Biochemist: The target is a bacterial protein with a cupin type-2 domain. Its sequence, possibly just that domain, is: MIEFTCDDTFFERRKSTLESLFQKINLLDLVTDITEYKNFVVSEVNDHVLRIAVIDGEFHWHEHDTDELFMVLEGELIIDLENDKSFKLLPGEIFNVPAHTQHRTRSNGRTVNLCFEKKDNDINGIS

The starting nanobody is: QVQLQESGGGLVQAGGSLRLTCALSERISNIVVLGWFRQPPGKEREFVASLNTILDSTHYTDSVKGRFTISRDNAENTLYLQMNSLKTEDTAVYYCAAAQYLLALSEERYDYWGQGTQVTVSS

A model of the two together, with the target as the first chain:
Amino acid sequence: MIEFTCDDTFFERRKSTLESLFQKINLLDLVTDITEYKNFVVSEVNDHVLRIAVIDGEFHWHEHDTDELFMVLEGELIIDLENDKSFKLLPGEIFNVPAHTQHRTRSNGRTVNLCFEKKDNDINGIS
Amino acid sequence: QVQLQESGGGLVQAGGSLRLTCALSERISNIVVLGWFRQPPGKEREFVASLNTILDSTHYTDSVKGRFTISRDNAENTLYLQMNSLKTEDTAVYYCAAAQYLLALSEERYDYWGQGTQVTVSS
């Protein structure tokens, strides 16, 4: 592995980019002590974000104008769709919920999942 | 929608102290970094300090290290900036801000902003 070393001037000029670059993050360690619902951005890739959530019992229905990709790291995530369809995701599994699809997520116990999705700032622009 | 409201600004002599307070209107589960920015007269807004609630870490711009302390009261949903040993160069409008990004040192990472409070340090 090539160790990254740069002078201070490089990092100062690239602050917004540096906030995402060359950072190793252990996601499970990051949230080990989180016992309440949390949902935040851990990384940004181009016009998409990777969000992490610690959830227990989340169940509101919604839809988005863009796709959402779910991935489970710990626990079990249940994705409910219309017409009584449901999918259970275990650690290491992914599921893409297409744009304009009514769905809700829920869990029976502490669950850690990722969501990969577009940033909201592209809603009214060229993406 | 969360609203941020700063208070505690005012006029103070150099060498003095002020404590800024930022009240958040509600507890927001997706806010993980809290910060203070300032806009000196005739200059662009600049980073002052941040508190990362996930990493339990703070970061300060060099010119305020050792003089300013960022802290919060989680029960009261309040962010503070204790400013000691104030200098005339600290004169600015101070803004509190909140981010949903784990790593947020630059202002474009902050999603929610207060309206600002004036701090004036006289010699």

Where is the site?

Structural biologist: It centres on the target strand containing Phe40, Val41 and Val42, with Leu30, Val49, Glu44 and Arg51 nearby. Numbering is sequential along each chain, without an antibody scheme. Mutated residues are always the binder's, and their contact partners the target's. Every structure and binding effect here is computed, not measured.

Biochemist: Take E108N and R109N in CDR3. Glu108 grazes Ser16, while Arg109 hydrogen-bonds to the Ser16 backbone, forms salt bridges with Glu19 and Glu44, and lies near the like-charged Lys119.

Structural biologist: Predicted affinity holds level, so the starting design remains the incumbent, our best so far. Asn108 has no stable partner, Asn109 hydrogen-bonds to Glu44, and the binder's Tyr101 gains contact with Glu44. Those salt bridges appear replaceable.

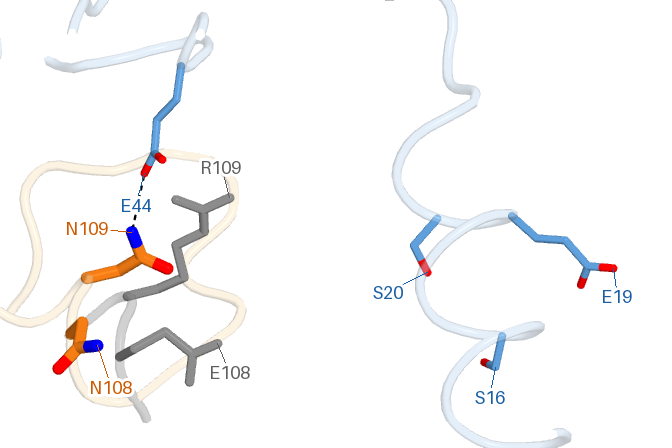
E108N and R109N near target Ser16, Glu19, Ser20 and Glu44, with old side chains gray, new ones orange and target residues blue. In every panel, a dashed line is a polar contact in that particular model; a bond that most other predictions lack is treated as absent in the text.

Biochemist: What about A104Y and L105R? Ala104 brushes Glu19, to which the Leu105 backbone hydrogen-bonds.

Structural biologist: The mutant is inferior by the score. Tyr104 rests against Ser20 and Glu44, Arg105 forms a salt bridge with Glu19, and the binder's Leu103 reaches Ile25. The binder repositions, so accommodating the larger side chains may cost more than they contribute.

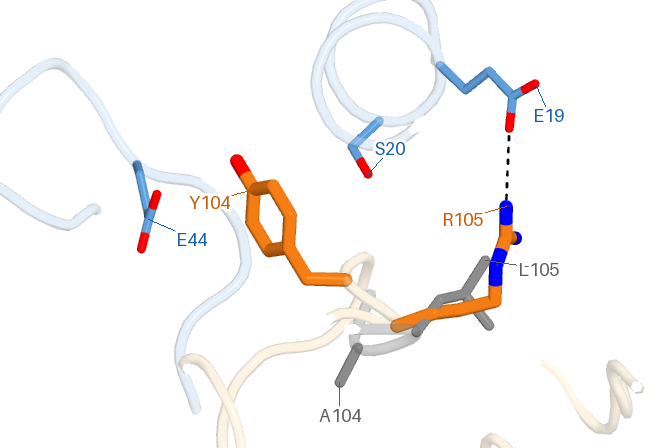
A104Y and L105R with target Glu19, Ser20 and Glu44.

Biochemist: In CDR1, consider I28T and S29G. Ile28 skims Lys38; Ser29 lies against Tyr37 and shares a backbone hydrogen bond with Asn39.

Structural biologist: Predicted affinity rises, making this the incumbent. Thr28 has no consistent contact, and Gly29 keeps only the backbone bond. Elsewhere, the binder's Leu105 settles against Glu19, while its Gln100 loses packing with Val41. Glycine's flexibility may ease the backbone pairing, though neither mutation is isolated.

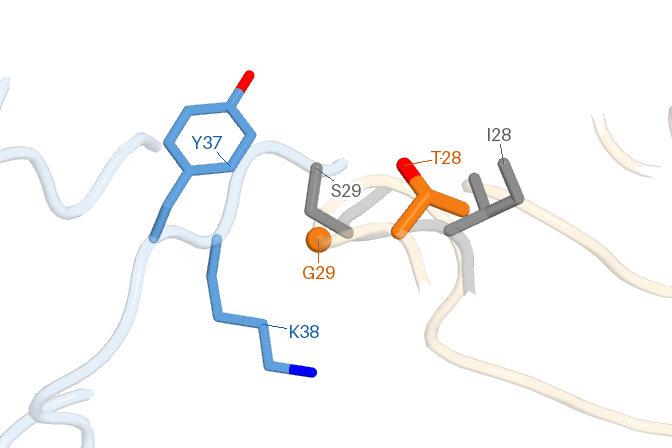
I28T and S29G with target Tyr37 and Lys38.

Biochemist: And N30Y with R109H? Asn30 hydrogen-bonds to Tyr37; Arg109 now engages the Ser16 backbone and Glu44.

Structural biologist: This mutant is superior by the score, and both mutations carry forward. In an adjusted pose, Tyr30 meets Ile123 and His109 hydrogen-bonds to Glu44, while the binder's Leu105 leaves Glu19. The new nonpolar contact may help, and a hydrogen bond again seems sufficient at Glu44.

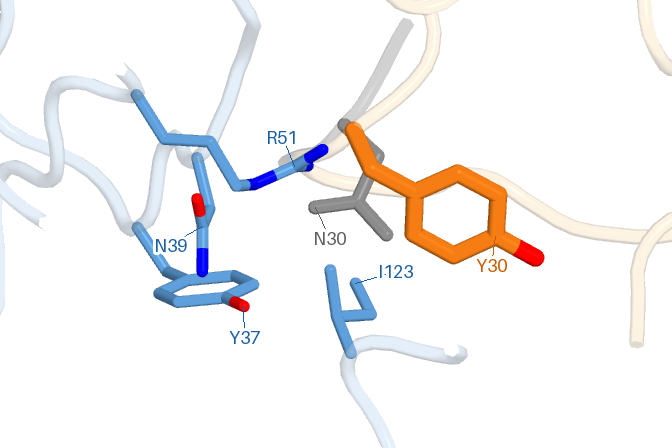
N30Y with target Tyr37, Asn39, Arg51 and Ile123.

Biochemist: How do G29L and L103I fare? Gly29 has its backbone bond to Asn39, and Leu103 has no lasting contact.

Structural biologist: Predicted affinity falls sharply. The binder moves, yet Leu29 retains the bond and adds contact with Tyr37, while Ile103 stays unengaged. These contacts don't explain the loss.

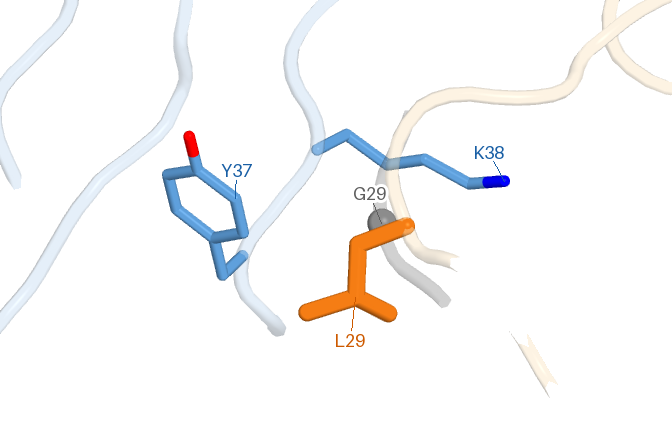
G29L with target Tyr37 and Lys38.

Biochemist: Then T28N and L102M? Thr28 just reaches Lys38. Leu102 nestles against Leu30, Phe40 and Val42, and pairs its backbone with Val41.

Structural biologist: By the score, the mutant is inferior. Asn28 remains peripheral, and Met102 keeps the backbone bond but trades Val42 for Ile25. The pose changes, bringing the binder's Tyr30 against Tyr37 and Asn39. Branched leucine may fit this hydrophobic patch better than flexible methionine.

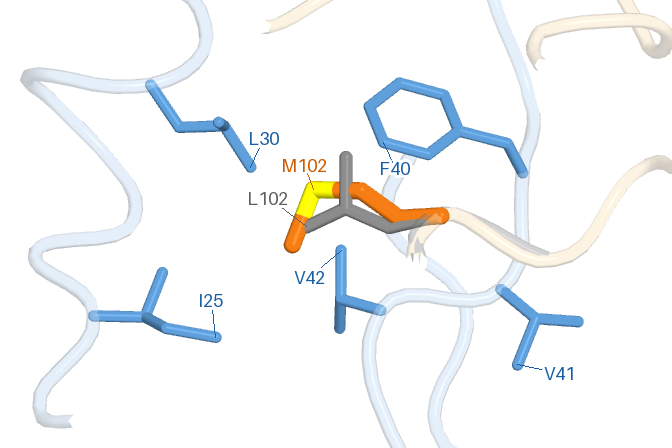
L102M with target Ile25, Leu30, Phe40, Val41 and Val42.

Biochemist: What happens with Y101N and L105F? Tyr101 covers Val41, Glu44 and Val49; Leu105 lightly touches Thr17 and Ser20.

Structural biologist: Predicted affinity falls. Asn101 touches Val41 and hydrogen-bonds to Glu44 but gives up Val49, and Phe105 merely grazes Ser20. The binder resettles, and its His109 loses the Glu44 bond. A small amide probably cannot replace the ring's coverage of the valines.

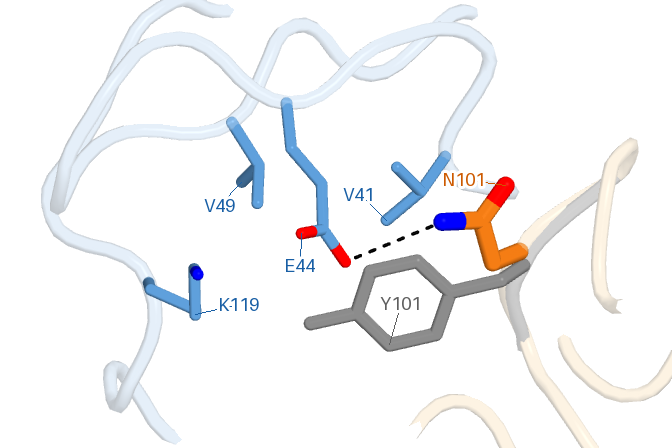
Y101N with target Val41, Glu44, Val49 and Lys119.

Biochemist: Consider I54V in CDR2 with L102N. Ile54 and Leu102 both lean on Leu30 and Phe40, and Leu102 also engages Val41 and Val42.

Structural biologist: The mutant is far inferior by the score, with no reliable placement from which to read contacts. Shortening one side chain and making the other polar probably weakens their shared hydrophobic core.

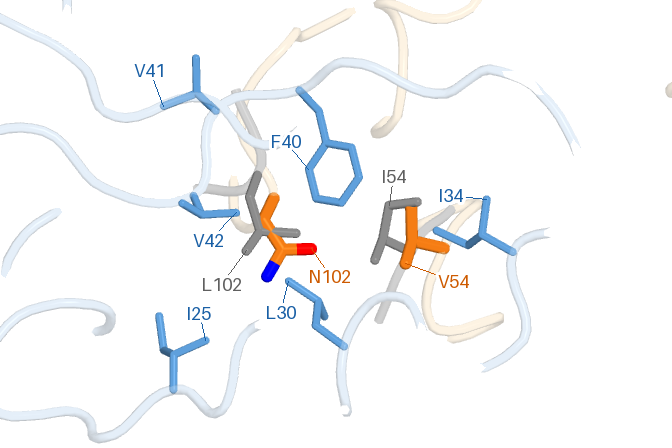
I54V and L102N with target Leu30, Phe40, Val41 and Val42.

Biochemist: What of G29Y and L55I? Gly29 offers only its backbone bond to Asn39, and Leu55 brushes the target's Leu30.

Structural biologist: Predicted affinity is about unchanged, so the incumbent stays. With the binder reoriented, Tyr29 keeps that bond and contacts Tyr37, Asn39 and Phe59; Ile55 remains marginal. Position 29 can evidently hold a large residue, so bulk alone would not explain the leucine mutant.

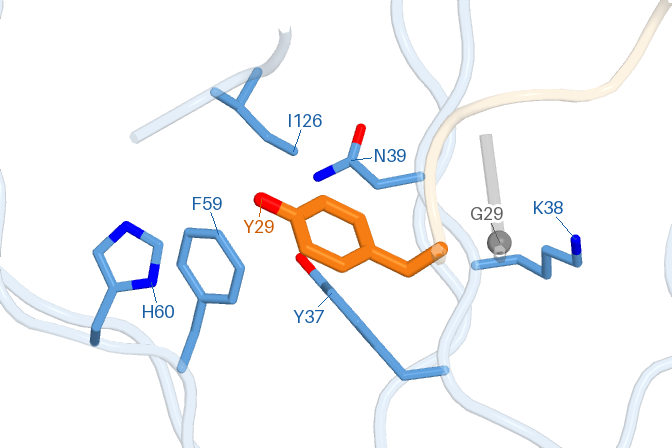
G29Y with target Tyr37, Asn39 and Phe59.

Biochemist: And Y101W with L103Y? Tyr101 spans Val41, Glu44 and Val49, while Leu103 has no regular partner.

Structural biologist: This one is inferior by the score. Trp101 keeps those contacts and adds Lys119; Tyr103 meets Ser20 and Ile25 and hydrogen-bonds to Gln23. However, the binder is displaced and its His109 loses Glu44. The larger rings may disturb the existing fit.

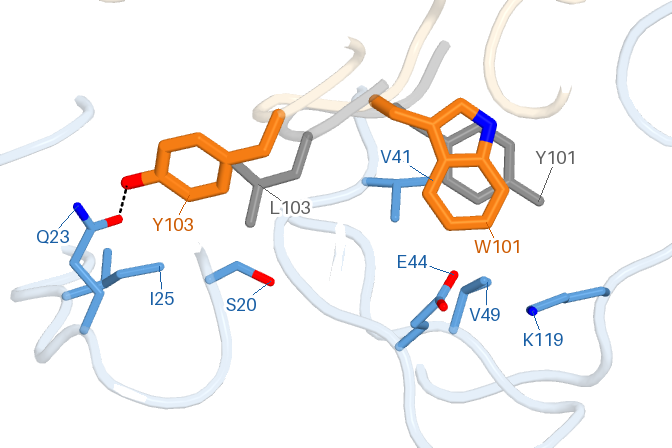
Y101W and L103Y with target Gln23, Ile25, Val41, Glu44 and Lys119.

Biochemist: How about Y30N and Y101V? Tyr30 rests on Ile123, and Tyr101 on Val41, Glu44 and Val49.

Structural biologist: Predicted affinity falls. In an altered pose, Asn30 only skims Tyr37, Asn39, Phe40 and Ile123, and Val101 retains just Val41. Valine is hydrophobic but probably too short to span this surface, although the loss at position 30 may also contribute.

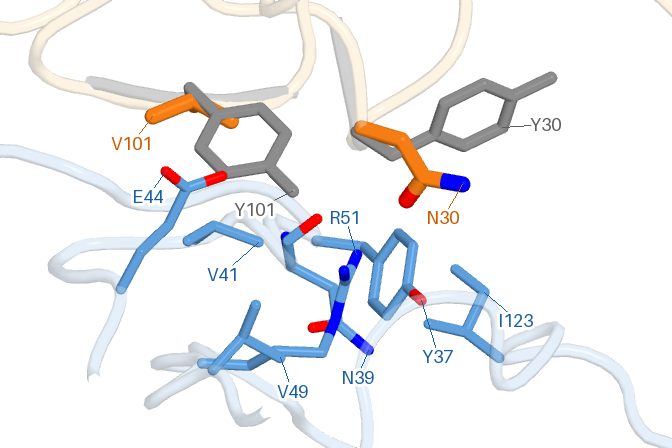
Y30N and Y101V with target Val41, Glu44, Val49 and Ile123.

Biochemist: Take Y30R and Q100E. Tyr30 contacts Ile123; Gln100 pairs its backbone with Val41 and hydrogen-bonds to Arg51.

Structural biologist: Predicted affinity rises, and this mutant becomes the incumbent. The binder realigns, with Glu100 keeping the backbone bond and forming a salt bridge with Arg51. Arg30 also lies near Arg51, a potentially repulsive arrangement. The salt bridge is the likelier source of the gain, but the mutations come together.

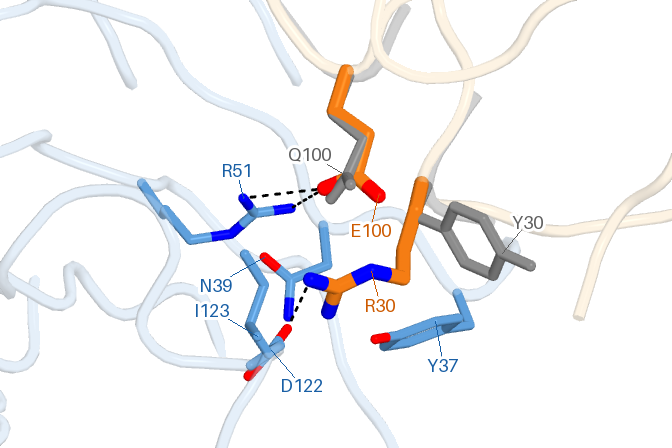
Y30R and Q100E with target Arg51, Asp122 and Ile123.

Biochemist: What do I54T and Y101E do? Ile54 sits against Leu30 and Phe40, and Tyr101 against Val41, Glu44 and Val49.

Structural biologist: Predicted affinity falls steeply, and the complex cannot be modelled with confidence. Both mutations put polar groups where hydrophobic surface was covered, and Glu101 could also repel the target's Glu44.

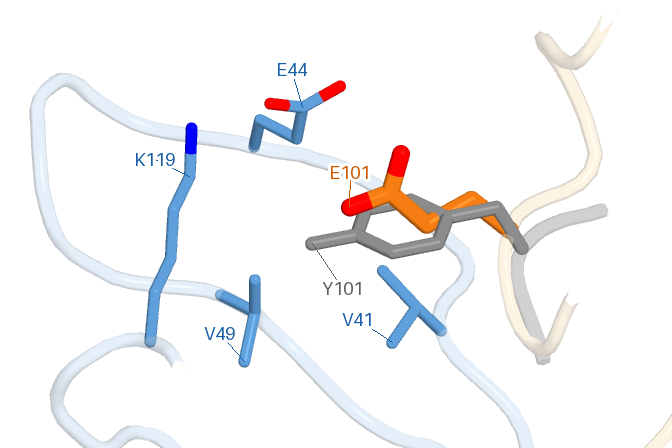
Y101E, laid onto the incumbent's pose, with target Val41, Glu44, Val49 and Lys119.

Biochemist: And R30N with H109Y? Arg30 is close to Arg51, and His109 hydrogen-bonds to Glu44.

Structural biologist: The score rates the mutant inferior. The pose drifts, Asn30 lightly touches Tyr37, Asn39, Phe40 and Arg51, and Tyr109 both hydrogen-bonds to and rests against Glu44. Removing a like charge might be expected to help, so the contacts leave this unexplained.

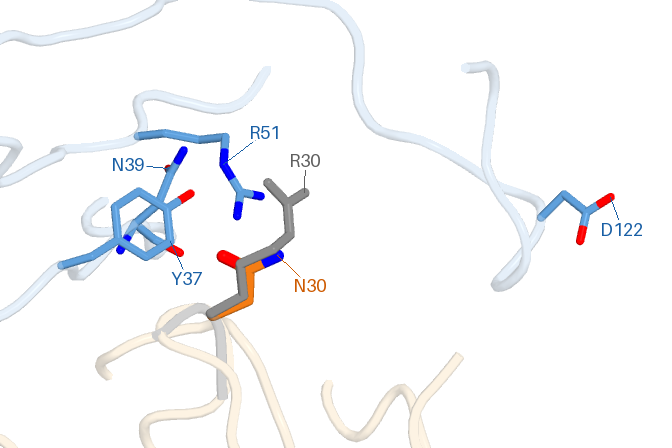
R30N with target Tyr37, Asn39, Arg51 and Asp122.

Biochemist: Consider I54G and L105M. Ile54 covers Leu30 and Phe40, whereas Leu105 now has no stable contact.

Structural biologist: The mutant is greatly inferior by the score. The binder shifts, Gly54 loses Phe40 and scarcely reaches Leu30, and Met105 only brushes Ser20. Removing isoleucine's side chain probably leaves a hydrophobic gap, consistent with the valine and threonine mutants.

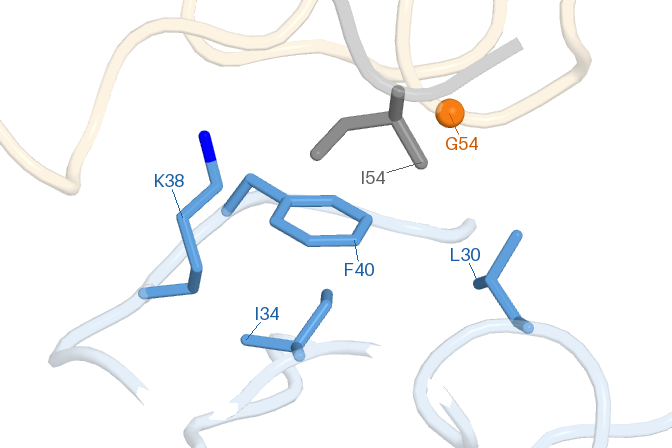
I54G with target Leu30, Ile34, Lys38 and Phe40.

Biochemist: What about G29I and V32Y? Gly29 makes its backbone bond with Asn39, and Val32 sits against Phe40.

Structural biologist: Predicted affinity falls heavily, and no trustworthy pose emerges. Tyrosine may crowd Phe40, or isoleucine, branched close to the backbone, may strain the loop. Their effects cannot be separated.

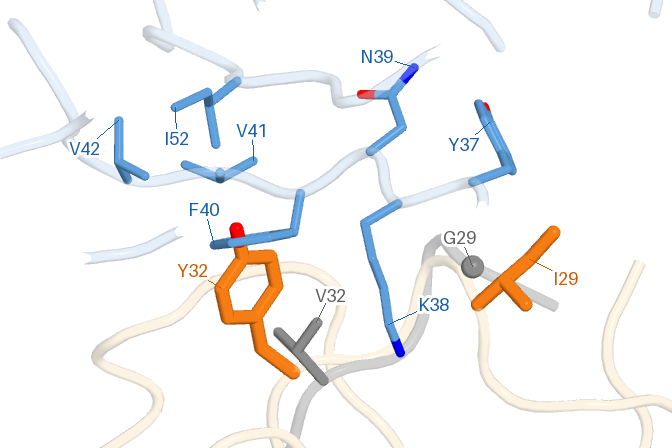
G29I and V32Y, laid onto the incumbent's pose, with target Tyr37, Asn39 and Phe40.

Biochemist: Which design is best overall?

Structural biologist: The one carrying I28T, S29G, N30R, Q100E and R109H. It is far superior to the start by the score, with a confidently predicted interface: QVQLQESGGGLVQAGGSLRLTCALSERTGRIVVLGWFRQPPGKEREFVASLNTILDSTHYTDSVKGRFTISRDNAENTLYLQMNSLKTEDTAVYYCAAAEYLLALSEEHYDYWGQGTQVTVSS

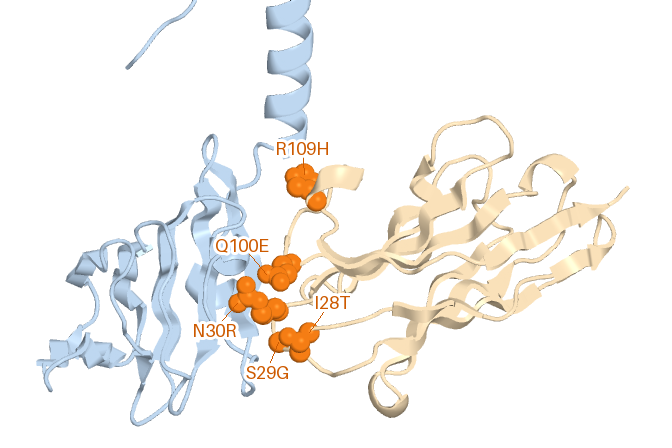
The whole final complex, with the target pale blue, the binder pale orange and side chains that differ from the start as orange spheres.

Biochemist: So what does this target want from a binder?

Structural biologist: The predictions favor aliphatic side chains around the target's Leu30 and Phe40, supplied by the binder's Val32, Ile54 and Leu102, with tyrosine at binder position 101 spanning target Val41, Glu44 and Val49. Backbone hydrogen bonds link binder position 29 to target Asn39, and positions 100 and 102 to target Val41. Glycine suits position 29, though tyrosine is tolerated.

Around that core, they favor the binder's Glu100 opposite target Arg51, and a hydrogen-bonding residue such as His109 opposite target Glu44. The binder's Arg30 belongs to the best design, but its role is unclear.

Since mutations come in pairs, individual assignments remain inferences. Still, the predictions argue against shrinking or adding polarity at binder positions 54, 101 and 102, against added bulk at 32, and against enlarging residues 103 to 105 simply to gain contacts.